Biochemist: The target is holo-[acyl-carrier-protein] synthase from Bacillales: MIKGIGLDMIDLERVKQVVEKNPRFIERVLTEKEIKQFEKYEGNRKIEFLAGRFAAKEAYAKANGTGFGKHLSFTDVEILQVEDGRPHVTLPVKSGENVFVSITHTARSAAAQVIIEI

The starting nanobody, numbered sequentially, is: EVQLVESGGGVVQPGGSLRLSCAASGFTISDVDMYWYRQAAGIERELIAYISKKGYTYYVDSVKGRFTISRDNSENTMYLQMNSLRAEDTGLYYCARDKEDTDDLWPGNLDLLHWGQGTLVTVSS

In silico complex, binder last:
């Protein structure tokens, strides 16, 4: 049974500008493990990764039905690339829920969809 | 009262090294996020390096691998070690801090609490 679906999209240029003006955005959005993956990229690929994770975490919050706030922060959601190259939601871990994510980007935008199944 | 005083600038040949210092007073340097900015003539200030209160560091691509940001909490001082200097590194170098962490992920502007006066670095043959 589907508990919720979330979709989000963000302009890459917007993310680039935020990082250039306030690099604390990186730590506010990414977990330590995600930062390790982020640091393997250079230039525009760093922005694509960050924007994709931002969109995916927004999509998670929509699918979860809570948004972000005192009960859920961006770093409470963790999405890691595993051996087959696909992103997986590794946090939060909730018994009885399966969380699916898909992330895509163009030259200008990143988008993500999250489905939470119970 | 927050104060930031940069020092260590000077004239150096290409390929040379300098270490900049940012002496802080009025706050504990390890409690806040801190920045190094650079301003070349006729250009607005640009971020070059960042250290968060948790110790995460970030560098723009043009200095990554050549510059290292660090801090010494016992001296309440932040440093920028600059190696393999190039002519394009010439400029006025500022340290800065901003307000405490906010929940706002989308700052419309970077609100910096205080800037130092800057220290001049000239890379010339």
């Amino acid at each position: 049974m589907i508990k919720g679906i979330g979709l989000d999209m963000i302009d890459l240029e917007r993310v680039k500008q935020v990082v250039e003006k306030n690099p604390r955005f990186i730590e506010r959005v990414l977990t330590e493990k995600e930062i390790k993956q982020f640091e393997k990229y250079e230039g525009n690929r760093k922005i694509e990764f960050l924007a994709g994770r931002f969109a995916a975490k927004e999509a998670y919050a929509k699918a979860n039905g809570t948004g972000f706030g005192k009960h859920l922060s961006f770093t409470d959601v963790e999405i890691l690339q595993v051996e087959d190259g696909r992103p997986h939601v590794t946090l939060p871990v909730k018994s009885g829920e399966n969380v699916f994510v898909s992330i895509t980007h163009t030259a200008r935008s990143a988008a993500a969809q999250v489905i939470i199944e119970i | 009262e927050v104060q930031l005083v940069e020092s260590g600038g000077g004239v150096v040949q290409p390929g040379g090294s300098l270490r900049l210092s940012c002496a802080a007073s009025g706050f504990t340097i390890s409690d806040v996020d801190m920045y190094w900015y650079r301003q070349a003539a006729g250009i607005e200030r640009e971020l070059i390096a960042y250290i968060s209160k948790k110790g995460y560091t970030y560098y723009v691509d043009s200095v990554k691998g050549r510059f290292t940001i660090s801090r010494d909490n016992s001296e309440n001082t932040m440093y920028l070690q600059m190696n393999s200097l190039r002519a394009e590194d010439t400029g006025l170098y500022y340290c800065a801090r901003d307000k405490e962490d906010t929940d706002d992920l989308w700052p419309g502007n970077l609100d910096l609490l205080h800037w130092g006066q800057g220290t001049l670095v000239t890379v010339s043959s």

Structural biologist: All structures and outcomes here come from computation, not experiment.

Biochemist: The first variant is D98W/P107D, in CDR3. Asp98 forms a salt bridge with target Arg24, while Pro107 grazes target Val18 and Asn22. True or false: the pair would cost some binding.

Structural biologist: False; it gains predicted binding and becomes the working design. Trp98 rests against target Asn22 and Arg24, Asp107 makes a backbone hydrogen bond with Asn22, and binder Trp106 reaches target Val15. Broader packing may help, but neither edit can be credited alone.

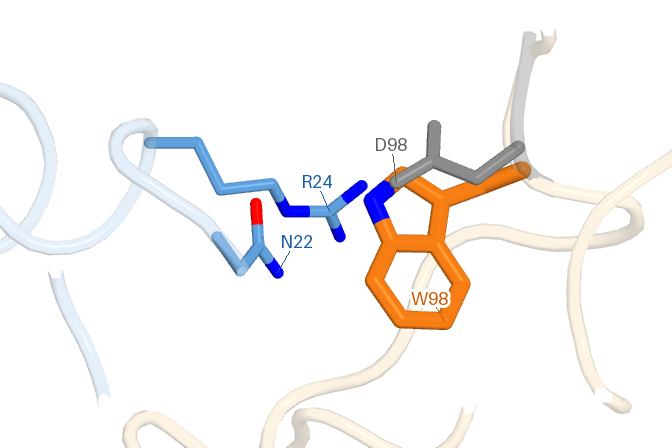
D98W beside target Asn22 and Arg24, with the old side chain gray, the new orange and target residues blue. The close-ups each come from a single predicted structure, whose polar contacts are dashed; the text goes by what most predictions agree on, which may be fewer bonds.

Biochemist: In CDR2, Tyr56 lies against target Ile26, Glu27, Ile35 and Glu39, hydrogen-bonding to the last. What does Y56R do to complex formation?

Structural biologist: It is predicted to be strongly disfavoured. Arginine gains a salt bridge to target Glu32 but loses Ile26 and Glu39, and binder Tyr35 and Tyr50 lose contacts too. Charge apparently cannot replace the ring's fit.

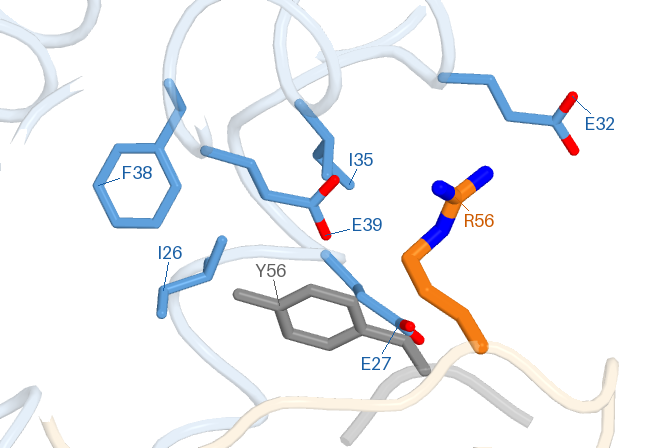
Y56R among target Ile26, Glu27, Glu32, Ile35 and Glu39.

Biochemist: CDR1's Asp33 sits near the like-charged target Glu27, and CDR3's Trp106 nestles among target Ile10, Arg14, Val15, Val18, Phe25 and Phe54. Would D33W/W106D make binding worse or better?

Structural biologist: Far worse, by prediction, with no reliable bound arrangement. Putting a carboxylate in that largely hydrophobic pocket is a plausible cause, though bulk at 33 could contribute.

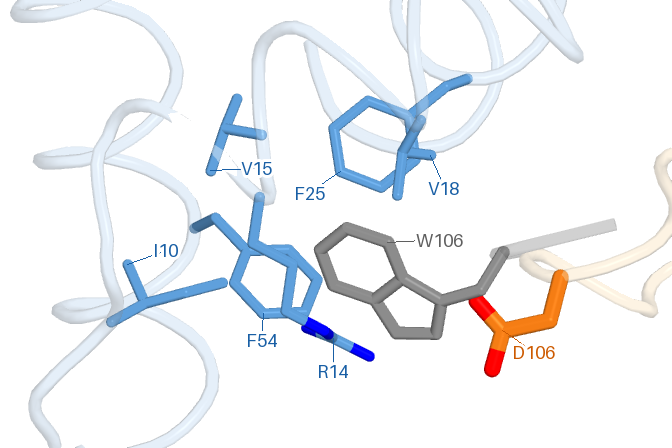
W106D among target Ile10, Arg14, Val15, Val18, Phe25 and Phe54.

Biochemist: CDR2's Tyr50 leans on target Pro23 and Arg24 and hydrogen-bonds to Glu27. Would Y50N tighten or loosen the grip?

Structural biologist: Loosen it greatly, the predictions say. The binder cannot be placed with confidence, perhaps because small, polar asparagine lacks the ring's packing surface.

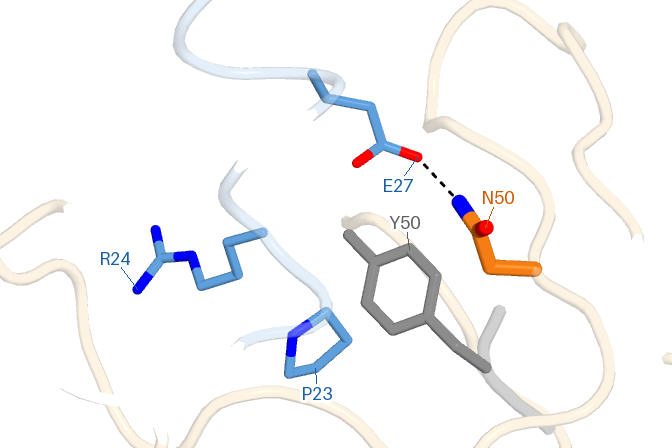
Y50N beside target Pro23, Arg24 and Glu27.

Biochemist: With Y50F at that same tyrosine, would the binder hold on more firmly?

Structural biologist: No, about as firmly in the model, so tyrosine stays. Phenylalanine keeps the packing against target Pro23 and Arg24 without the hydrogen bond, suggesting the ring matters more than its hydroxyl.

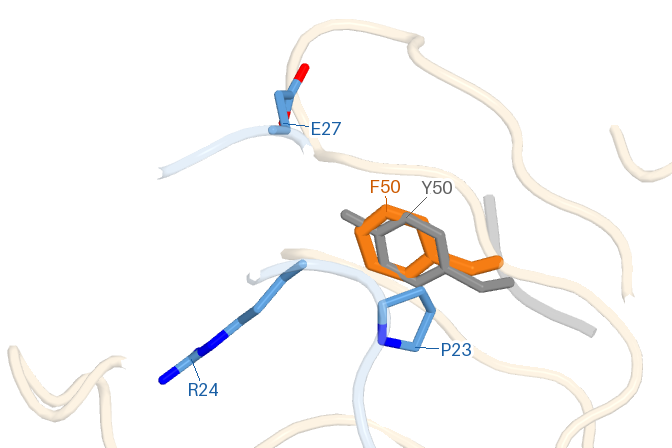
Y50F beside target Pro23, Arg24 and Glu27.

Biochemist: Back to binder Asp33, near target Glu27. True or false: D33E would cost some binding.

Structural biologist: False; predicted binding is retained. The longer side chain forms a salt bridge with target Arg24, and binder Asp101 forms one with target Arg28. Neither brings an evident benefit, so Asp33 stays.

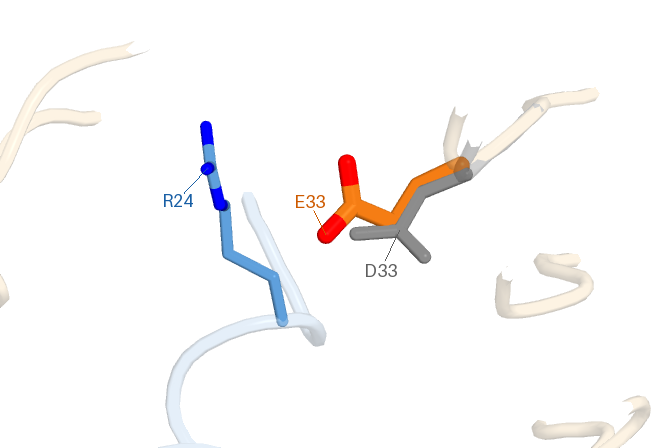
D33E beside target Arg24.

Biochemist: CDR3's Gly108 only brushes target Lys21. How does G108T affect complex formation?

Structural biologist: It is predicted to be favoured, and the edit joins the working design. Threonine settles against target Val18 and Lys21, probably covering helix surface that glycine leaves bare.

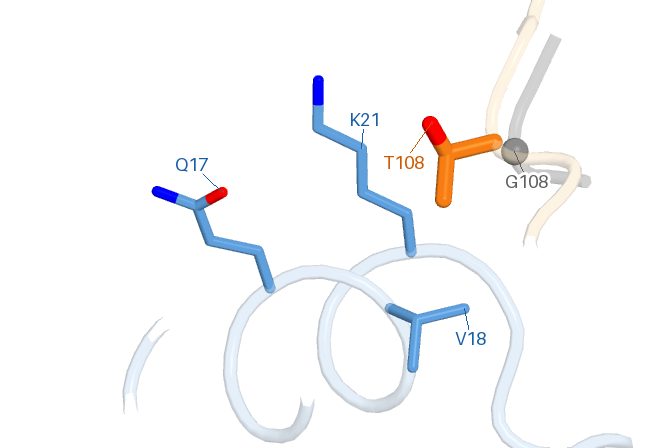
G108T beside target Gln17, Val18 and Lys21.

Biochemist: With Thr108 against those two residues, would T108V make binding worse or better?

Structural biologist: Neither, as modelled, so threonine stays. Similarly shaped valine touches the same pair, which suggests the hydroxyl is dispensable.

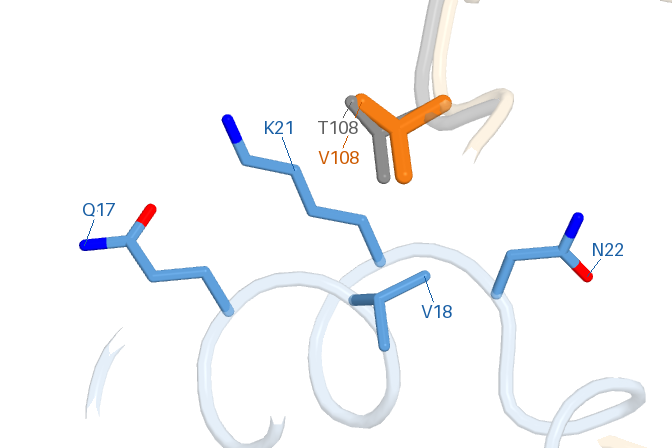
T108V beside target Gln17, Val18, Lys21 and Asn22.

Biochemist: Trp98 covers target Asn22 and Arg24, and Thr108 covers target Val18 and Lys21. Would W98E/T108P tighten or loosen the grip?

Structural biologist: Loosen it, by prediction, so neither edit is kept. Glu98 forms a salt bridge with Arg24 and Pro108 keeps threonine's partners, but binder positions 98 and 107 both lose Asn22. Either the missing indole or proline's backbone constraint could be responsible.

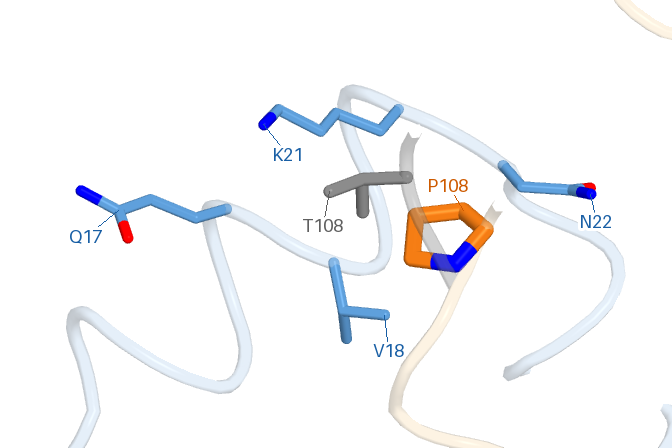
T108P beside target Gln17, Val18, Lys21 and Asn22.

Biochemist: CDR3's Thr102 makes a backbone hydrogen bond with target Arg28. With T102S, would the binder hold on more firmly?

Structural biologist: No, the expected hold is about the same. That bond persists, presumably because it does not need threonine's methyl group.

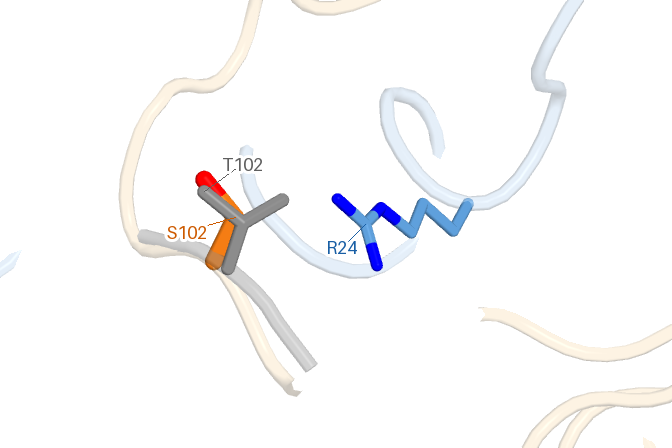
T102S near target Arg24.

Biochemist: So Thr102 and its backbone bond remain. True or false: T102A would cost some binding.

Structural biologist: False; computed binding is retained, though the edit is not adopted. Ala102 makes its backbone bond with target Arg24, while binder Asp103 takes over target Arg28, among other added contacts. The loop seems able to adjust.

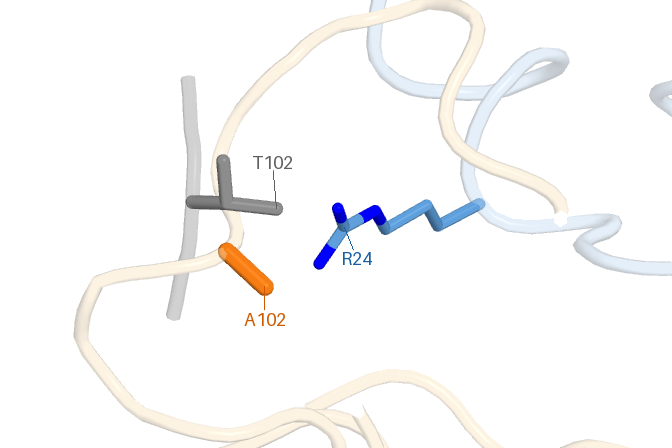
T102A near target Arg24.

Biochemist: CDR3's Leu113 has no lasting contact with the target. What does L113F do to complex formation?

Structural biologist: It is predicted to be favoured, so Phe113 enters the working design. It merely skims target Asn22. Binder Asp33 pairs with target Arg24, binder Trp98 leaves Asn22, and the backbone bond to target Arg28 passes from Thr102 to Asp103. These shifts don't clearly explain the gain.

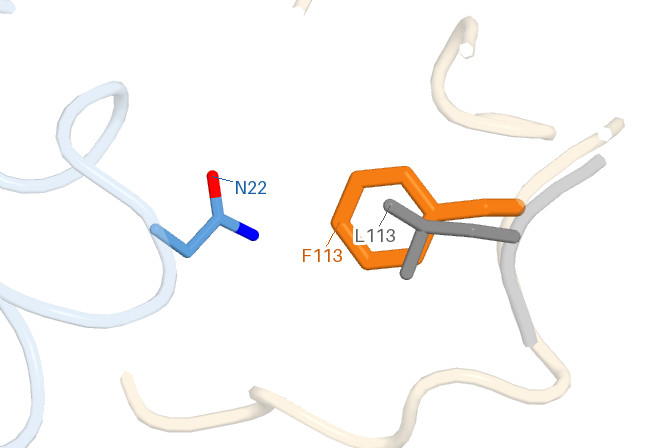
L113F near target Asn22.

Biochemist: Thr108 still meets target Val18 and Lys21. Would T108S make binding worse or better?

Structural biologist: Neither, in the predictions, and threonine stays. Serine loses Val18 but keeps Lys21, so even a small side chain may suffice.

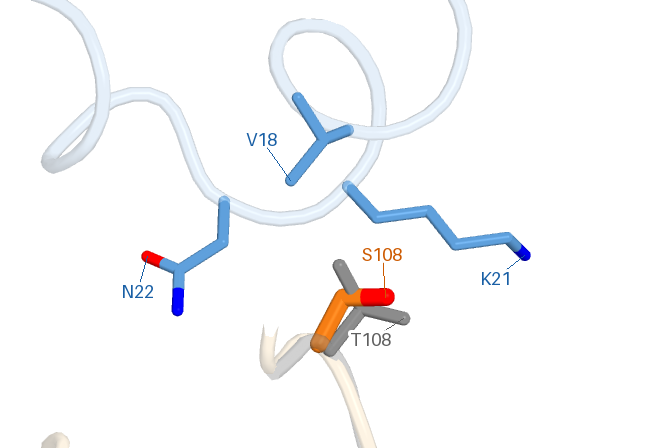
T108S beside target Val18, Lys21 and Asn22.

Biochemist: Tyr50 now rests on target Pro23 and Arg24 without its hydrogen bond. Would Y50R tighten or loosen the grip?

Structural biologist: The predicted grip loosens sharply, and no trustworthy complex emerges. Arginine removes the ring and would put positive charge near Arg24, both plausible penalties.

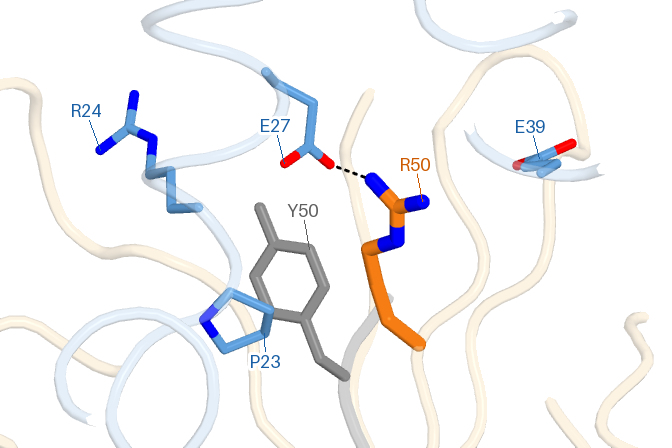
Y50R among target Pro23, Arg24, Glu27 and Glu39.

Biochemist: CDR3's Asp104 makes no consistent target contact. With D104S, would the binder hold on more firmly?

Structural biologist: No, about as firmly, as modelled, so aspartate stays. Serine doesn't engage the target either, which probably explains the indifference.

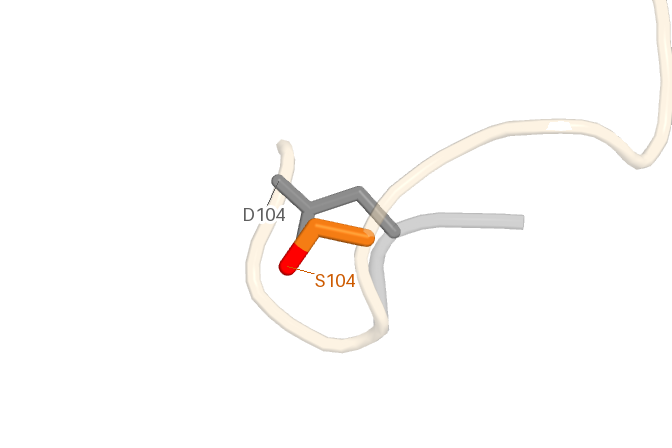
D104S, with no target residue close enough to draw.

Biochemist: CDR2's Tyr58 lies on target Val19, Pro23 and Ile26, while Phe113 grazes target Asn22. True or false: Y58W/F113T would cost some binding.

Structural biologist: False; predicted binding is retained, and the working design stands. Trp58 trades target Ile26 for Glu20, Thr113 has no stable partner, and contacts elsewhere come and go. The edits could both be neutral or could offset each other.

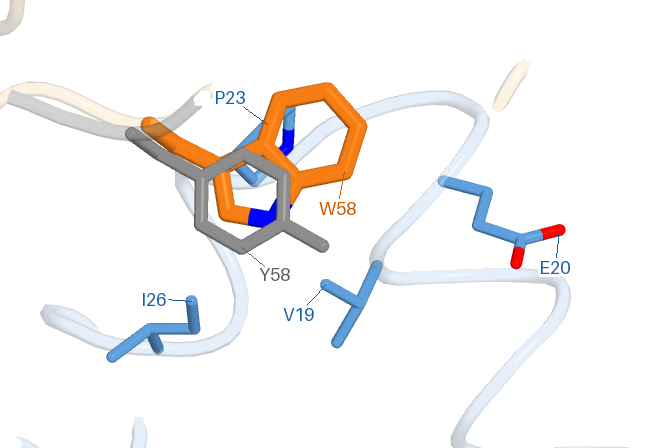
Y58W beside target Val19, Glu20, Pro23 and Ile26.

Biochemist: How does T108Y, replacing the threonine against target Val18 and Lys21, affect complex formation?

Structural biologist: It is predicted to be essentially unaffected, so threonine remains. Tyrosine keeps both partners and adds packing and a hydrogen bond with target Gln17. The site seems to accommodate bulk without rewarding it.

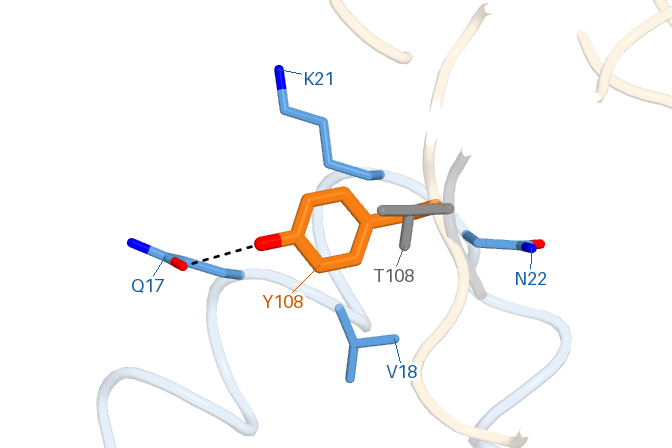
T108Y beside target Gln17, Val18, Lys21 and Asn22.

Biochemist: CDR3's Asp103 has the backbone hydrogen bond with target Arg28. Would D103P make binding worse or better?

Structural biologist: Neither, by prediction, and it is not carried forward. Proline preserves that bond, so the acidic side chain appears unnecessary.

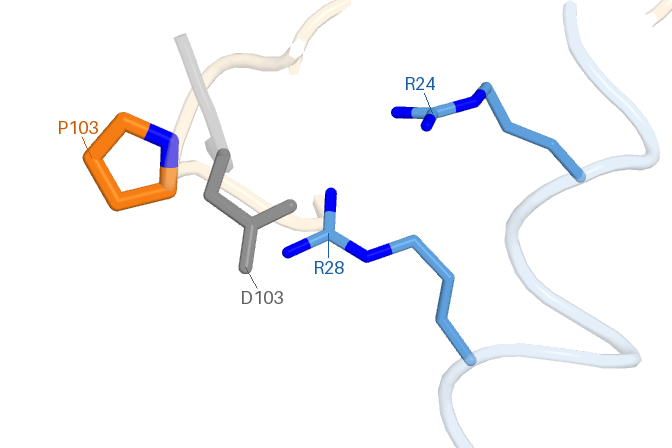
D103P near target Arg24 and Arg28.

Biochemist: Which design ranks best overall?

Structural biologist: The one carrying D98W/P107D/G108T/L113F, predicted to bind far better than the start: EVQLVESGGGVVQPGGSLRLSCAASGFTISDVDMYWYRQAAGIERELIAYISKKGYTYYVDSVKGRFTISRDNSENTMYLQMNSLRAEDTGLYYCARWKEDTDDLWDTNLDLFHWGQGTLVTVSS

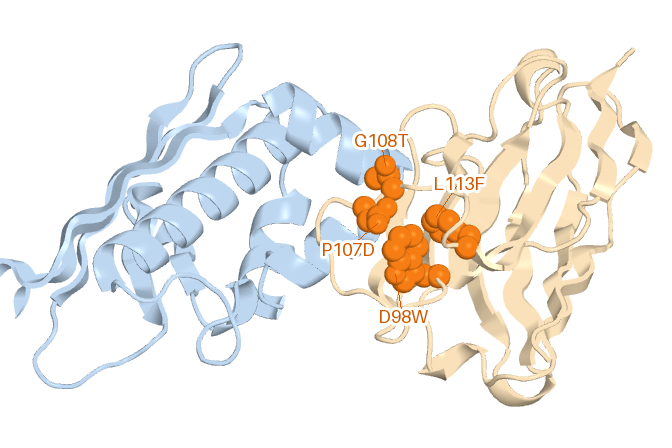
The whole final complex, with the target pale blue, the binder pale orange and side chains that differ from the start as orange spheres.

Biochemist: What does this target want from a binder?

Structural biologist: The predictions favour aromatic packing against its helices. In CDR2, that means a ring at 50, tyrosine or phenylalanine, over target Pro23 and Arg24, alongside the binder's Tyr56 and an aromatic residue at 58. In CDR3, Trp106 fills the hydrophobic pocket around target Phe25 and Phe54, with binder Leu105 beside it, although neither is tested alone.

They also favour the binder's Trp98 and Asp107 as a pair, Phe113 over leucine for unclear reasons, and a side chain at 108 that reaches target Lys21, whether threonine, serine, valine or tyrosine. Binder positions 102 to 104 tolerate the edits tried, and extra salt bridges do not reliably help. The predictions argue against asparagine or arginine at 50, arginine at 56, and the combinations D33W/W106D and W98E/T108P, all of which remove an aromatic ring from the interface.